# Nanobody substitutions against a KIB1-4 beta-propeller protein

The target was a KIB1-4 beta-propeller domain-containing protein from Brassicaceae.

Target sequence: MQRSTTLESAKAMHSTLIQRPKTGSPLLMLSSEKDGCRCNSVYNPEDGRVYEPKSDFSGYRFLGSSGKWFLVVDSRMKLYIIDVFSEKRIELPPLESFKGSLFKILRDGEENVKHMQMADNDPFRDEFPHAAEDLRGRLWVEDKNGNYVVVWQFEKNQFLGFCRTGDDHYREIPTQLEVQRELRGLYDMVLKGYNLYVFATREFIRHLDLSGQDEDGFKDVSEKHRLPMWMPRLTMKERC

Starting nanobody, numbered sequentially along the chain: EVQLVESGGGLVQAGGSLRLSCVASGITIKGRAMAWYRQPPGNERDWVATIAKYRTMYADSVKGRFTVSRDNAKNTLYLQMNSLEPEDTATYYCWDFWGEIWGQGTLVTVSS

Predicted starting complex, target first:
């Protein structure tokens, strides 16, 4: 009796080890501790069930999801798209493959990266280190064909990186230095298919089409940038 | 091998114009930040101009007189220098932000 943390927890873990969630459901990664050990579970909000992966994915930090797929980063700042049940894994380009205009990313030891910024008056003055916990992301995976879009940012971000299926590098979406002053910022963002909505501030939005065939890979398709004054302002919640 | 090769320097009278070129090989300059610097005789290198993907930027001393541009098909960076002054006398270098690579420089002498 005293060995079980709870009967409900033991039952849930046992029942989820042998099942897969429904296809197309947005899945949530849950973390728990048991006897000082971190365990990961997957929650399906559509059926209310908790599932346990076959393999240990505790070495990953989970950034976002799309259906059964998760965007993850490992301890060496490498990005993947994974299905924790089938164990299928898609390796994404390294962060240092980022092709920015005024920014570049370099390895900073084996476990971290840094970005550098070219400034107007002193182009190598600004260096910004990053670790895995600074990384944020969005993922979309198309159900029928497995095509995907990945968008990522560092905390206190000055730019976004993104890639699509088949890319060998990330492209920049500027949020500061190369954006009109009123549209500068990244208050929040929403990825829906190839559409990225960047809420620059509480009052301004950029609607970007990430399916572009030009060298930028994206195009601003906004009808208007200013949000109506009567629209509720969006609030951002961080998710695990 | 990555190389940047400047050309177009020479002697010019005050008030005149020159166009400098920087031909890149081993890299593609499209969409990345490239810059011009200059080193006056006996002085340190000074930033002149930057061309980035979506904007250009200029030192205050050259605004309105110099224009940076590039031809992506020729993989070439340009600096158009107008209304030259003797104070513009320097060796001009192009520079690649990504690789941190300098060209060999091209000398511009502006006489009174």
């Amino acid at each position: 009796m005293q060995r079980s943390t709870t009967l409900e927890s033991a039952k849930a873990m046992h029942s989820t080890l042998i099942q897969r969630p429904k296809t197309g459901s947005p899945l949530l990664m849950l973390s728990s501790e048991k006897d000082g050990c971190r365990c990961n579970s997957v929650y399906n909000p559509e059926d209310g069930r908790v599932y346990e992966p076959k393999s240990d994915f505790s070495g990953y930090r989970f950034l976002g999801s799309s259906g059964k797929w998760f965007l993850v980063v490992d301890s060496r700042m490498k990005l993947y798209i994974i299905d924790v049940f089938s164990e299928k894994r898609i390796e994404l380009p390294p962060l240092e493959s980022f092709k920015g205009s005024l920014f570049k990313i370099l390895r900073d030891g084996e476990e971290n990266v840094k970005h550098m910024q070219m400034a107007d008056n002193d182009p190598f003055r600004d260096e910004f280190p990053h670790a895995a916990e600074d990384l944020r992301g969005r993922l979309w995976v198309e159900d029928k064909n497995g095509n995907y879009v990945v968008v990522w940012q560092f905390e206190k971000n000055q730019f976004l990186g993104f890639c699509r299926t088949g890319d060998d590098h990330y492209r920049e979406i500027p949020t500061q230095l190369e954006v009109q002053r009123e549209l500068r910022g990244l208050y929040d963002m929403v990825l829906k298919g190839y559409n990225l909505y960047v809420f620059a501030t509480r009052e301004f939005i950029r609607h970007l089409d990430l399916s572009g065939q030009d060298e930028d890979g994206f195009k601003d398709v906004s009808e208007k940038h200013r949000l109506p004054m009567w629209m509720p302002r969006l609030t951002m919640k961080e998710r695990c | 091998e990555v190389q940047l090769v400047e050309s177009g320097g020479g002697l010019v009278q005050a008030g005149g114009s020159l166009r400098l070129s920087c031909v890149a090989s081993g890299i593609t300059i499209k969409g990345r930040a490239m810059a011009w610097y200059r080193q006056p005789p006996g002085n340190e290198r000074d930033w002149v101009a930057t061309i980035a993907k979506y904007r250009t930027m200029y030192a205050d001393s050259v605004k309105g007189r110099f224009t940076v541009s590039r031809d992506n098909a020729k993989n070439t960076l340009y600096l158009q220098m107008n209304s030259l002054e003797p104070e513009d006398t320097a060796t001009y270098y192009c520079w690649d932000f990504w690789g941190e690579i300098w060209g060999q420089g091209t000398l511009v002498t502006v006489s009174s």

All structures and outcomes here were predicted rather than measured, and real binding may differ.

Mutant 1. Tyr54Arg and Phe97Gln were made in the starting nanobody. In CDR2, Tyr54 had packed against target Pro174, Glu178 and Asp216; in CDR3, Phe97 had nestled among target Leu102 to Lys104, Met116 to Met118, and Phe124. The mutant scored below the start. It had no reliable placement, possibly because polar side chains could not replace the aromatic packing.

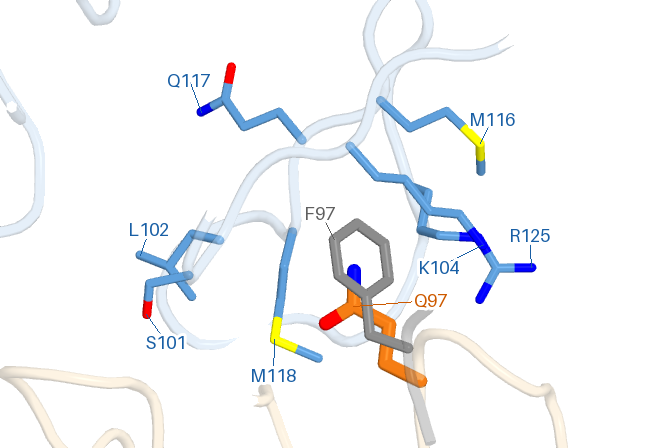
Binder Phe97Gln (old side chain gray, new orange) with target Leu102, Lys104 and Met118 (blue). Throughout, dashed lines are the polar contacts of just the one model drawn; some don't hold up in repeat predictions, and the text doesn't count them.

Mutant 2. Lys30Gln changed a CDR1 residue that formed a salt bridge with target Glu215, and Ala52Met enlarged a CDR2 residue resting on target Leu102. The modelled interface deteriorated sharply from the start. The binder's position was uncertain, so lost charge pairing and crowding at Leu102 remained only possible explanations.

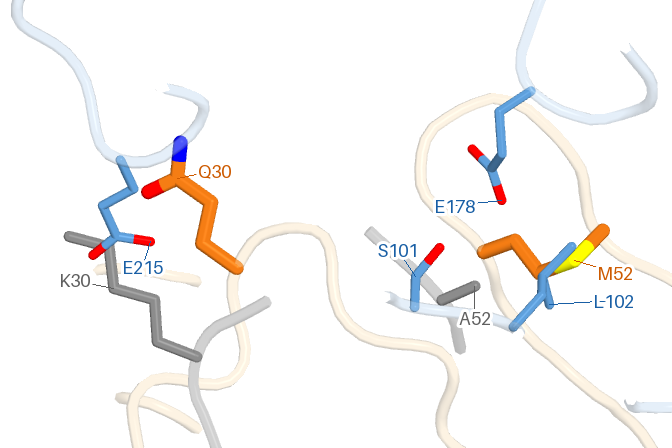
Binder Ala52Met and Lys30Gln with target Leu102 and Glu215.

Mutant 3. Lys30Leu and Tyr54Gly replaced the lysine paired with target Glu215 and the ring lying against target Pro174, Glu178 and Asp216. This pair scored far below the start. No dependable contacts emerged, although glycine would be expected to leave the ring's site empty.

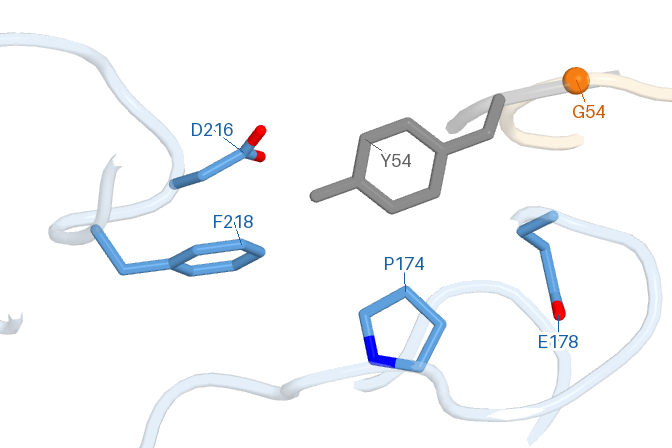
Binder Tyr54Gly with target Pro174, Glu178 and Asp216.

Mutant 4. Gly31Leu altered a CDR1 residue that grazed target Gly100 and Ser101, while Glu100Thr replaced the CDR3 salt-bridge partner of target Lys104. Relative to the start, the modelled interface deteriorated. No clear binding arrangement was predicted; losing either the charge pair or glycine's backbone freedom could have contributed.

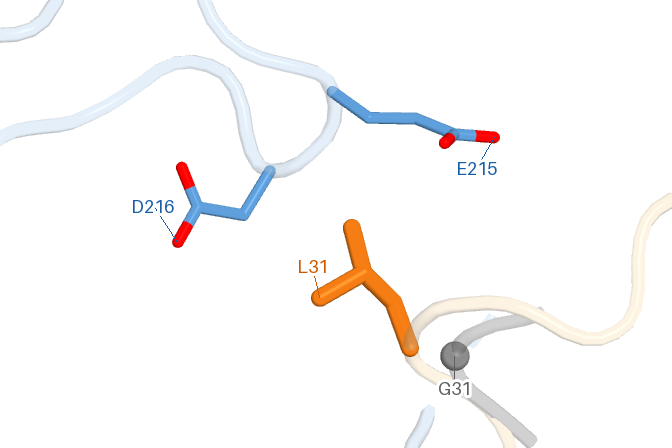
Binder Gly31Leu with target Glu215 and Asp216.

Mutant 5. Gly31Asp put a charge where glycine had brushed target Gly100 and Ser101, and Phe97Tyr added a hydroxyl to the ring beside target Leu102 and Met118. The result scored far below the start. It could not be placed with confidence, and the cost of burying either new polar group was only a possible cause.

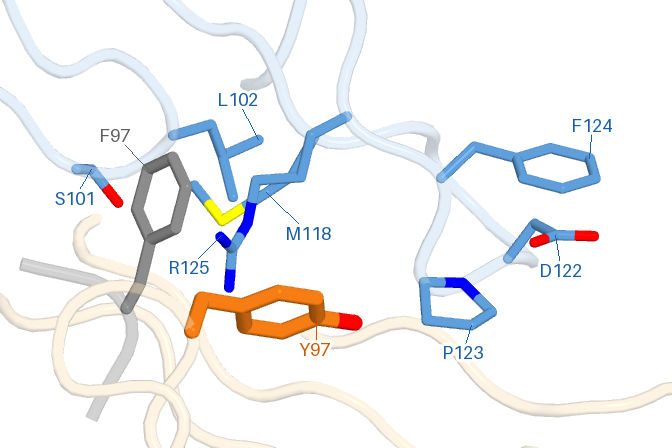
Binder Phe97Tyr with target Leu102, Met118 and Phe124.

Mutant 6. Lys53Arg came with Trp98Gln. In CDR2, Lys53 had made backbone hydrogen bonds to target Ser101 and Glu178 and a salt bridge with Asp216; in CDR3, Trp98 had covered target Phe98, Lys99, Gly100 and Lys104. The modelled interface improved, and this became the best design so far. Arg53 preserved the lysine's interactions. Gln98 covered less surface but kept the tryptophan's hydrogen bonds to target Gly100 and Lys104, adding one to the backbone of Phe103. That bond may have helped, but neither substitution was tested alone.

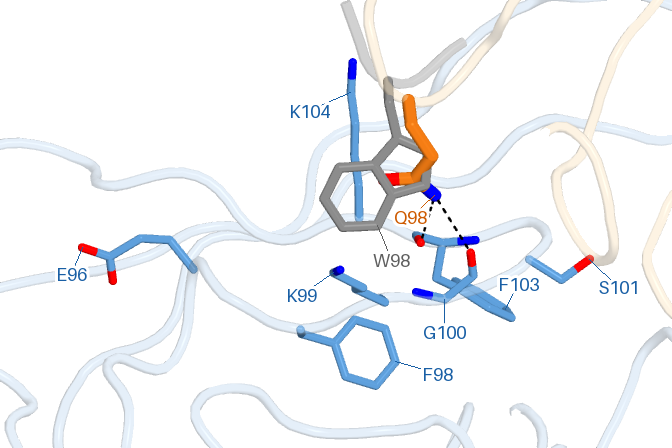
Binder Trp98Gln with target Gly100, Phe103 and Lys104.

Mutant 7. Ala35Pro and Arg55Tyr were added to mutant 6. Binder Ala35 had lightly touched target Met118. Arg55, in CDR2, had formed a salt bridge with target Asp120, hydrogen-bonded to the Leu177 backbone and leaned on Glu178. The mutant scored far below the best design so far. Pro35 packed against target Met118, and Tyr55 against target Leu102, Leu177 and Glu178. Binder Trp95 traded target Met118 for Phe124, binder Met57 left target Leu102, and binder Tyr54 lost its hydrogen bond to target Asp216. These scattered changes suggested a shifted fit, perhaps from proline's backbone constraints.

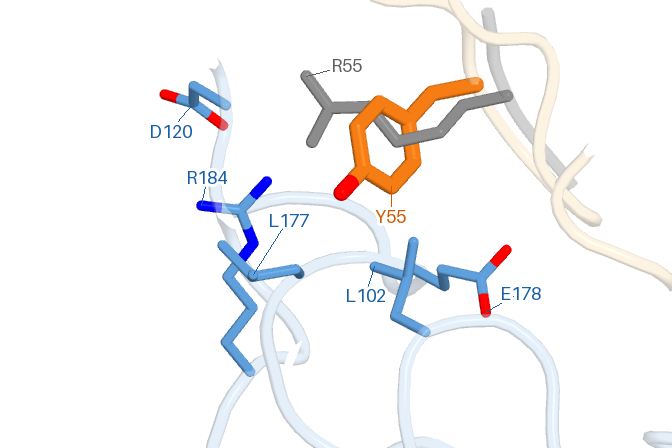
Binder Arg55Tyr with target Leu102, Asp120, Leu177 and Glu178.

Mutant 8. Lys30Gly and Arg55Ile were also made in mutant 6. There, Lys30 only skimmed target Glu215, while Arg55 paired with target Asp120 but lay near the similarly charged target Arg184. This mutant scored above its parent, and both substitutions were carried forward. Gly30 made no lasting contact, and Ile55 rested against target Leu177 and Glu178. Binder Trp95 gained target Phe124, while binder Phe97 and Glu100 lost touch with target Arg125. Relief of charge repulsion was a plausible reason, though the glycine's contribution could not be separated.

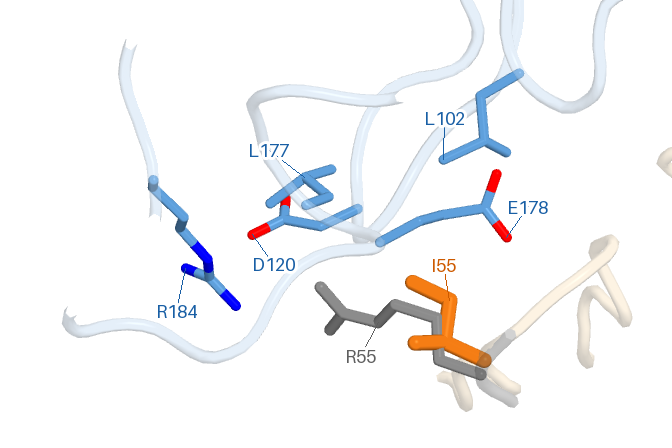
Binder Arg55Ile with target Asp120, Leu177, Glu178 and Arg184.

Mutant 9. Tyr54Trp alone enlarged the ring that contacted target Pro174 and hydrogen-bonded to Glu178 and Asp216. The modelled interface improved over mutant 8, so the substitution was kept. Trp54 retained those interactions and also reached target Ser101, Glu172 and Phe218. Elsewhere, binder Glu100 regained its salt bridge with target Arg125, Gln98 packed against target Lys104, and Trp95 lost target Phe124. The indole probably filled the site more fully while still donating a hydrogen bond.

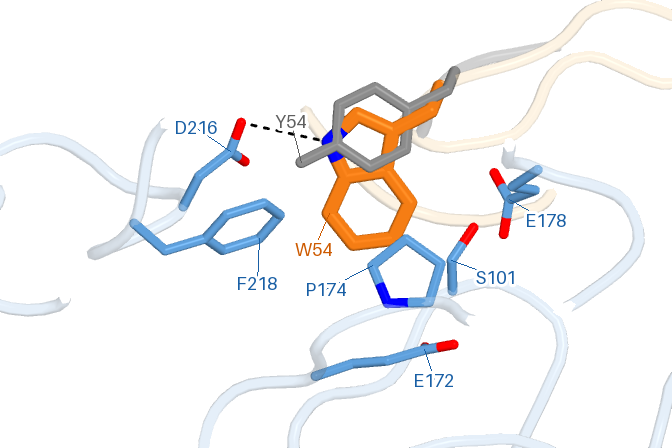
Binder Tyr54Trp with target Glu172, Pro174, Asp216 and Phe218.

Mutant 10. Trp54His shrank the ring that spanned target Ser101, Glu172, Pro174, Glu178, Asp216 and Phe218. It scored below mutant 9. His54 kept only the packing and backbone hydrogen bond with target Glu178, and binder Gln98 no longer packed against target Lys104. Histidine seemed too small to cover the site or reach target Asp216 as tyrosine and tryptophan had.

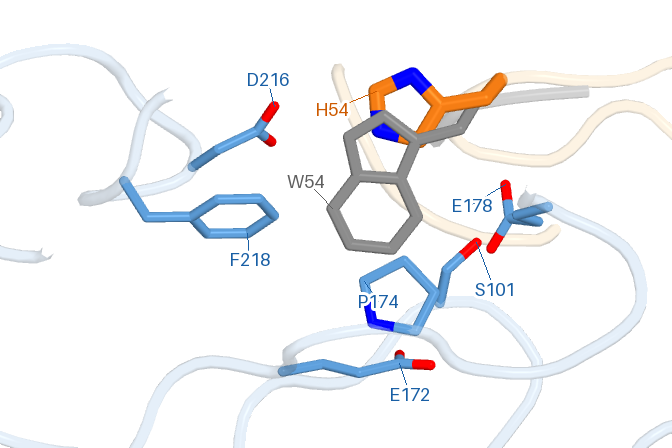
Binder Trp54His with target Pro174, Glu178 and Asp216.

Mutant 11. Ala35Gly removed a methyl group at the edge of target Met118, and Phe97Trp enlarged the ring held by target Leu102 to Lys104, Met116 to Met118, and Arg125. The modelled interface deteriorated compared with mutant 9. Gly35 had no persistent contact. Trp97 gained target Pro123 but lost Leu102, Phe103 and Arg125, suggesting that the larger ring sat less snugly in this pocket.

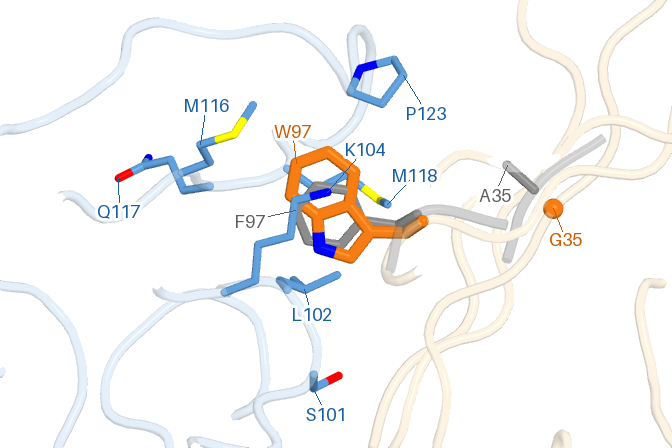
Binder Phe97Trp and Ala35Gly with target Lys104, Met118 and Pro123.

Mutant 12. Ala35Val and Phe97Thr put branched side chains in place of the alanine bordering target Met118 and the ring between target Leu102, Phe103 and Met118. Against mutant 9, the modelled interface deteriorated greatly. Val35 made no stable contact, Thr97 touched only target Phe124, and binder Trp95 lost target Met118. Threonine probably left the pocket unfilled, and the backbone hydrogen bond from this position to target Lys104 was gone.

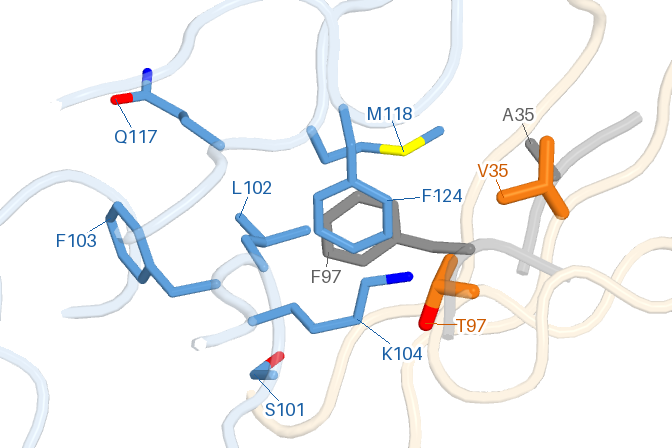
Binder Phe97Thr and Ala35Val with target Phe103, Met118 and Phe124.

Mutant 13. Ala33Thr changed a CDR1 residue in glancing contact with target Ser101, Leu102 and Met118, and Ala52Gly removed the methyl group on target Leu102. The pair scored far below mutant 9. Thr33 hydrogen-bonded to target Ser101, which Gly52 merely brushed, but binder Arg53 and Trp54 both lost their backbone hydrogen bonds to target Glu178. The new bonds apparently did not compensate for a loosened CDR2.

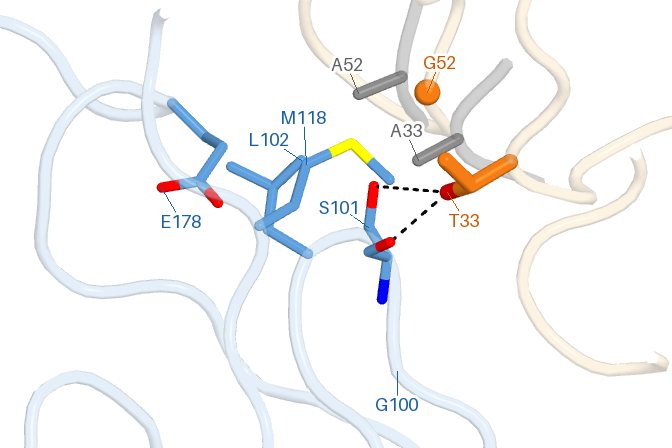
Binder Ala33Thr and Ala52Gly with target Ser101, Leu102 and Glu178.

Mutant 14. Ala52Val added bulk where alanine met target Leu102, and Arg53Leu removed the charge paired with target Asp216. The modelled interface deteriorated steeply from mutant 9. No trustworthy placement resulted, leaving crowding and the missing salt bridge as candidate causes.

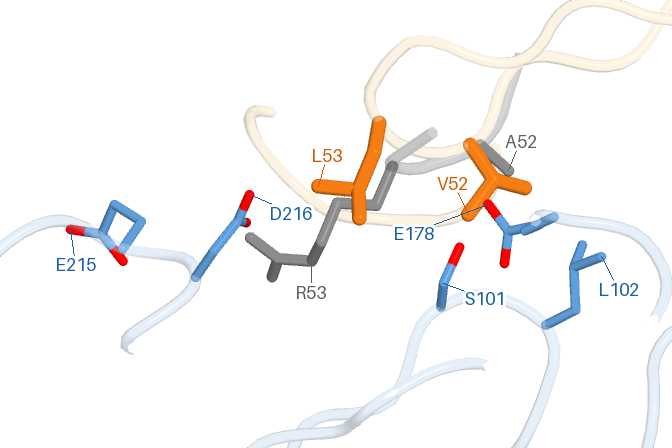
Binder Arg53Leu and Ala52Val, laid onto the earlier design's pose, with target Leu102, Glu178 and Asp216.

The best design overall was mutant 9, which carried Lys30Gly, Lys53Arg, Tyr54Trp, Arg55Ile and Trp98Gln and scored far above the start, with a confidently predicted interface.

Final sequence: EVQLVESGGGLVQAGGSLRLSCVASGITIGGRAMAWYRQPPGNERDWVATIARWITMYADSVKGRFTVSRDNAKNTLYLQMNSLEPEDTATYYCWDFQGEIWGQGTLVTVSS

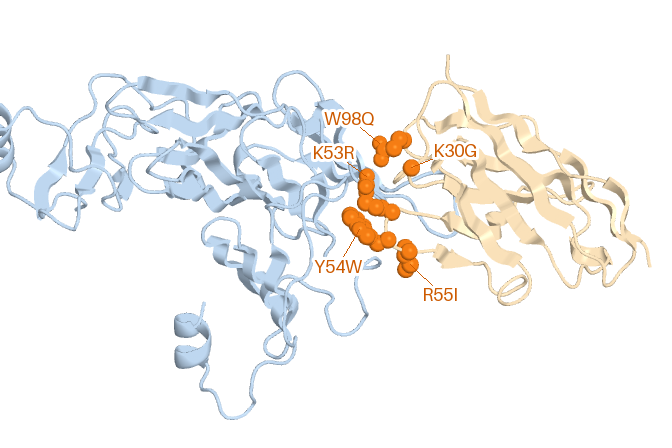
The final complex, with the target pale blue, the binder pale orange and side chains that differ from the start as orange spheres.

The predictions favored an interface carried by CDR2 and CDR3. In CDR2, they favored alanine at 52 against target Leu102, a positive residue at 53 for target Asp216, and a large aromatic hydrogen-bond donor at 54, where tryptophan gave the only gain traced to a single substitution. Uncharged isoleucine appeared to suit position 55, near target Leu177 and Arg184.

In CDR3, they favored phenylalanine at 97 in the pocket around target Leu102 and Met118, glutamine at 98 for hydrogen bonds to the target backbone, and glutamate at 100 facing target Lys104 and Arg125. Binder Tyr37, Trp47, Trp95 and Trp102 added aromatic packing along the target loop from Met118 to Pro123.

The changes to avoid, mostly inferred from paired substitutions, were replacing binder Phe97, resizing Ala52 or Ala35, adding bulk at 31 or 33, shrinking the ring at 54, and removing the charge at 53 or 100.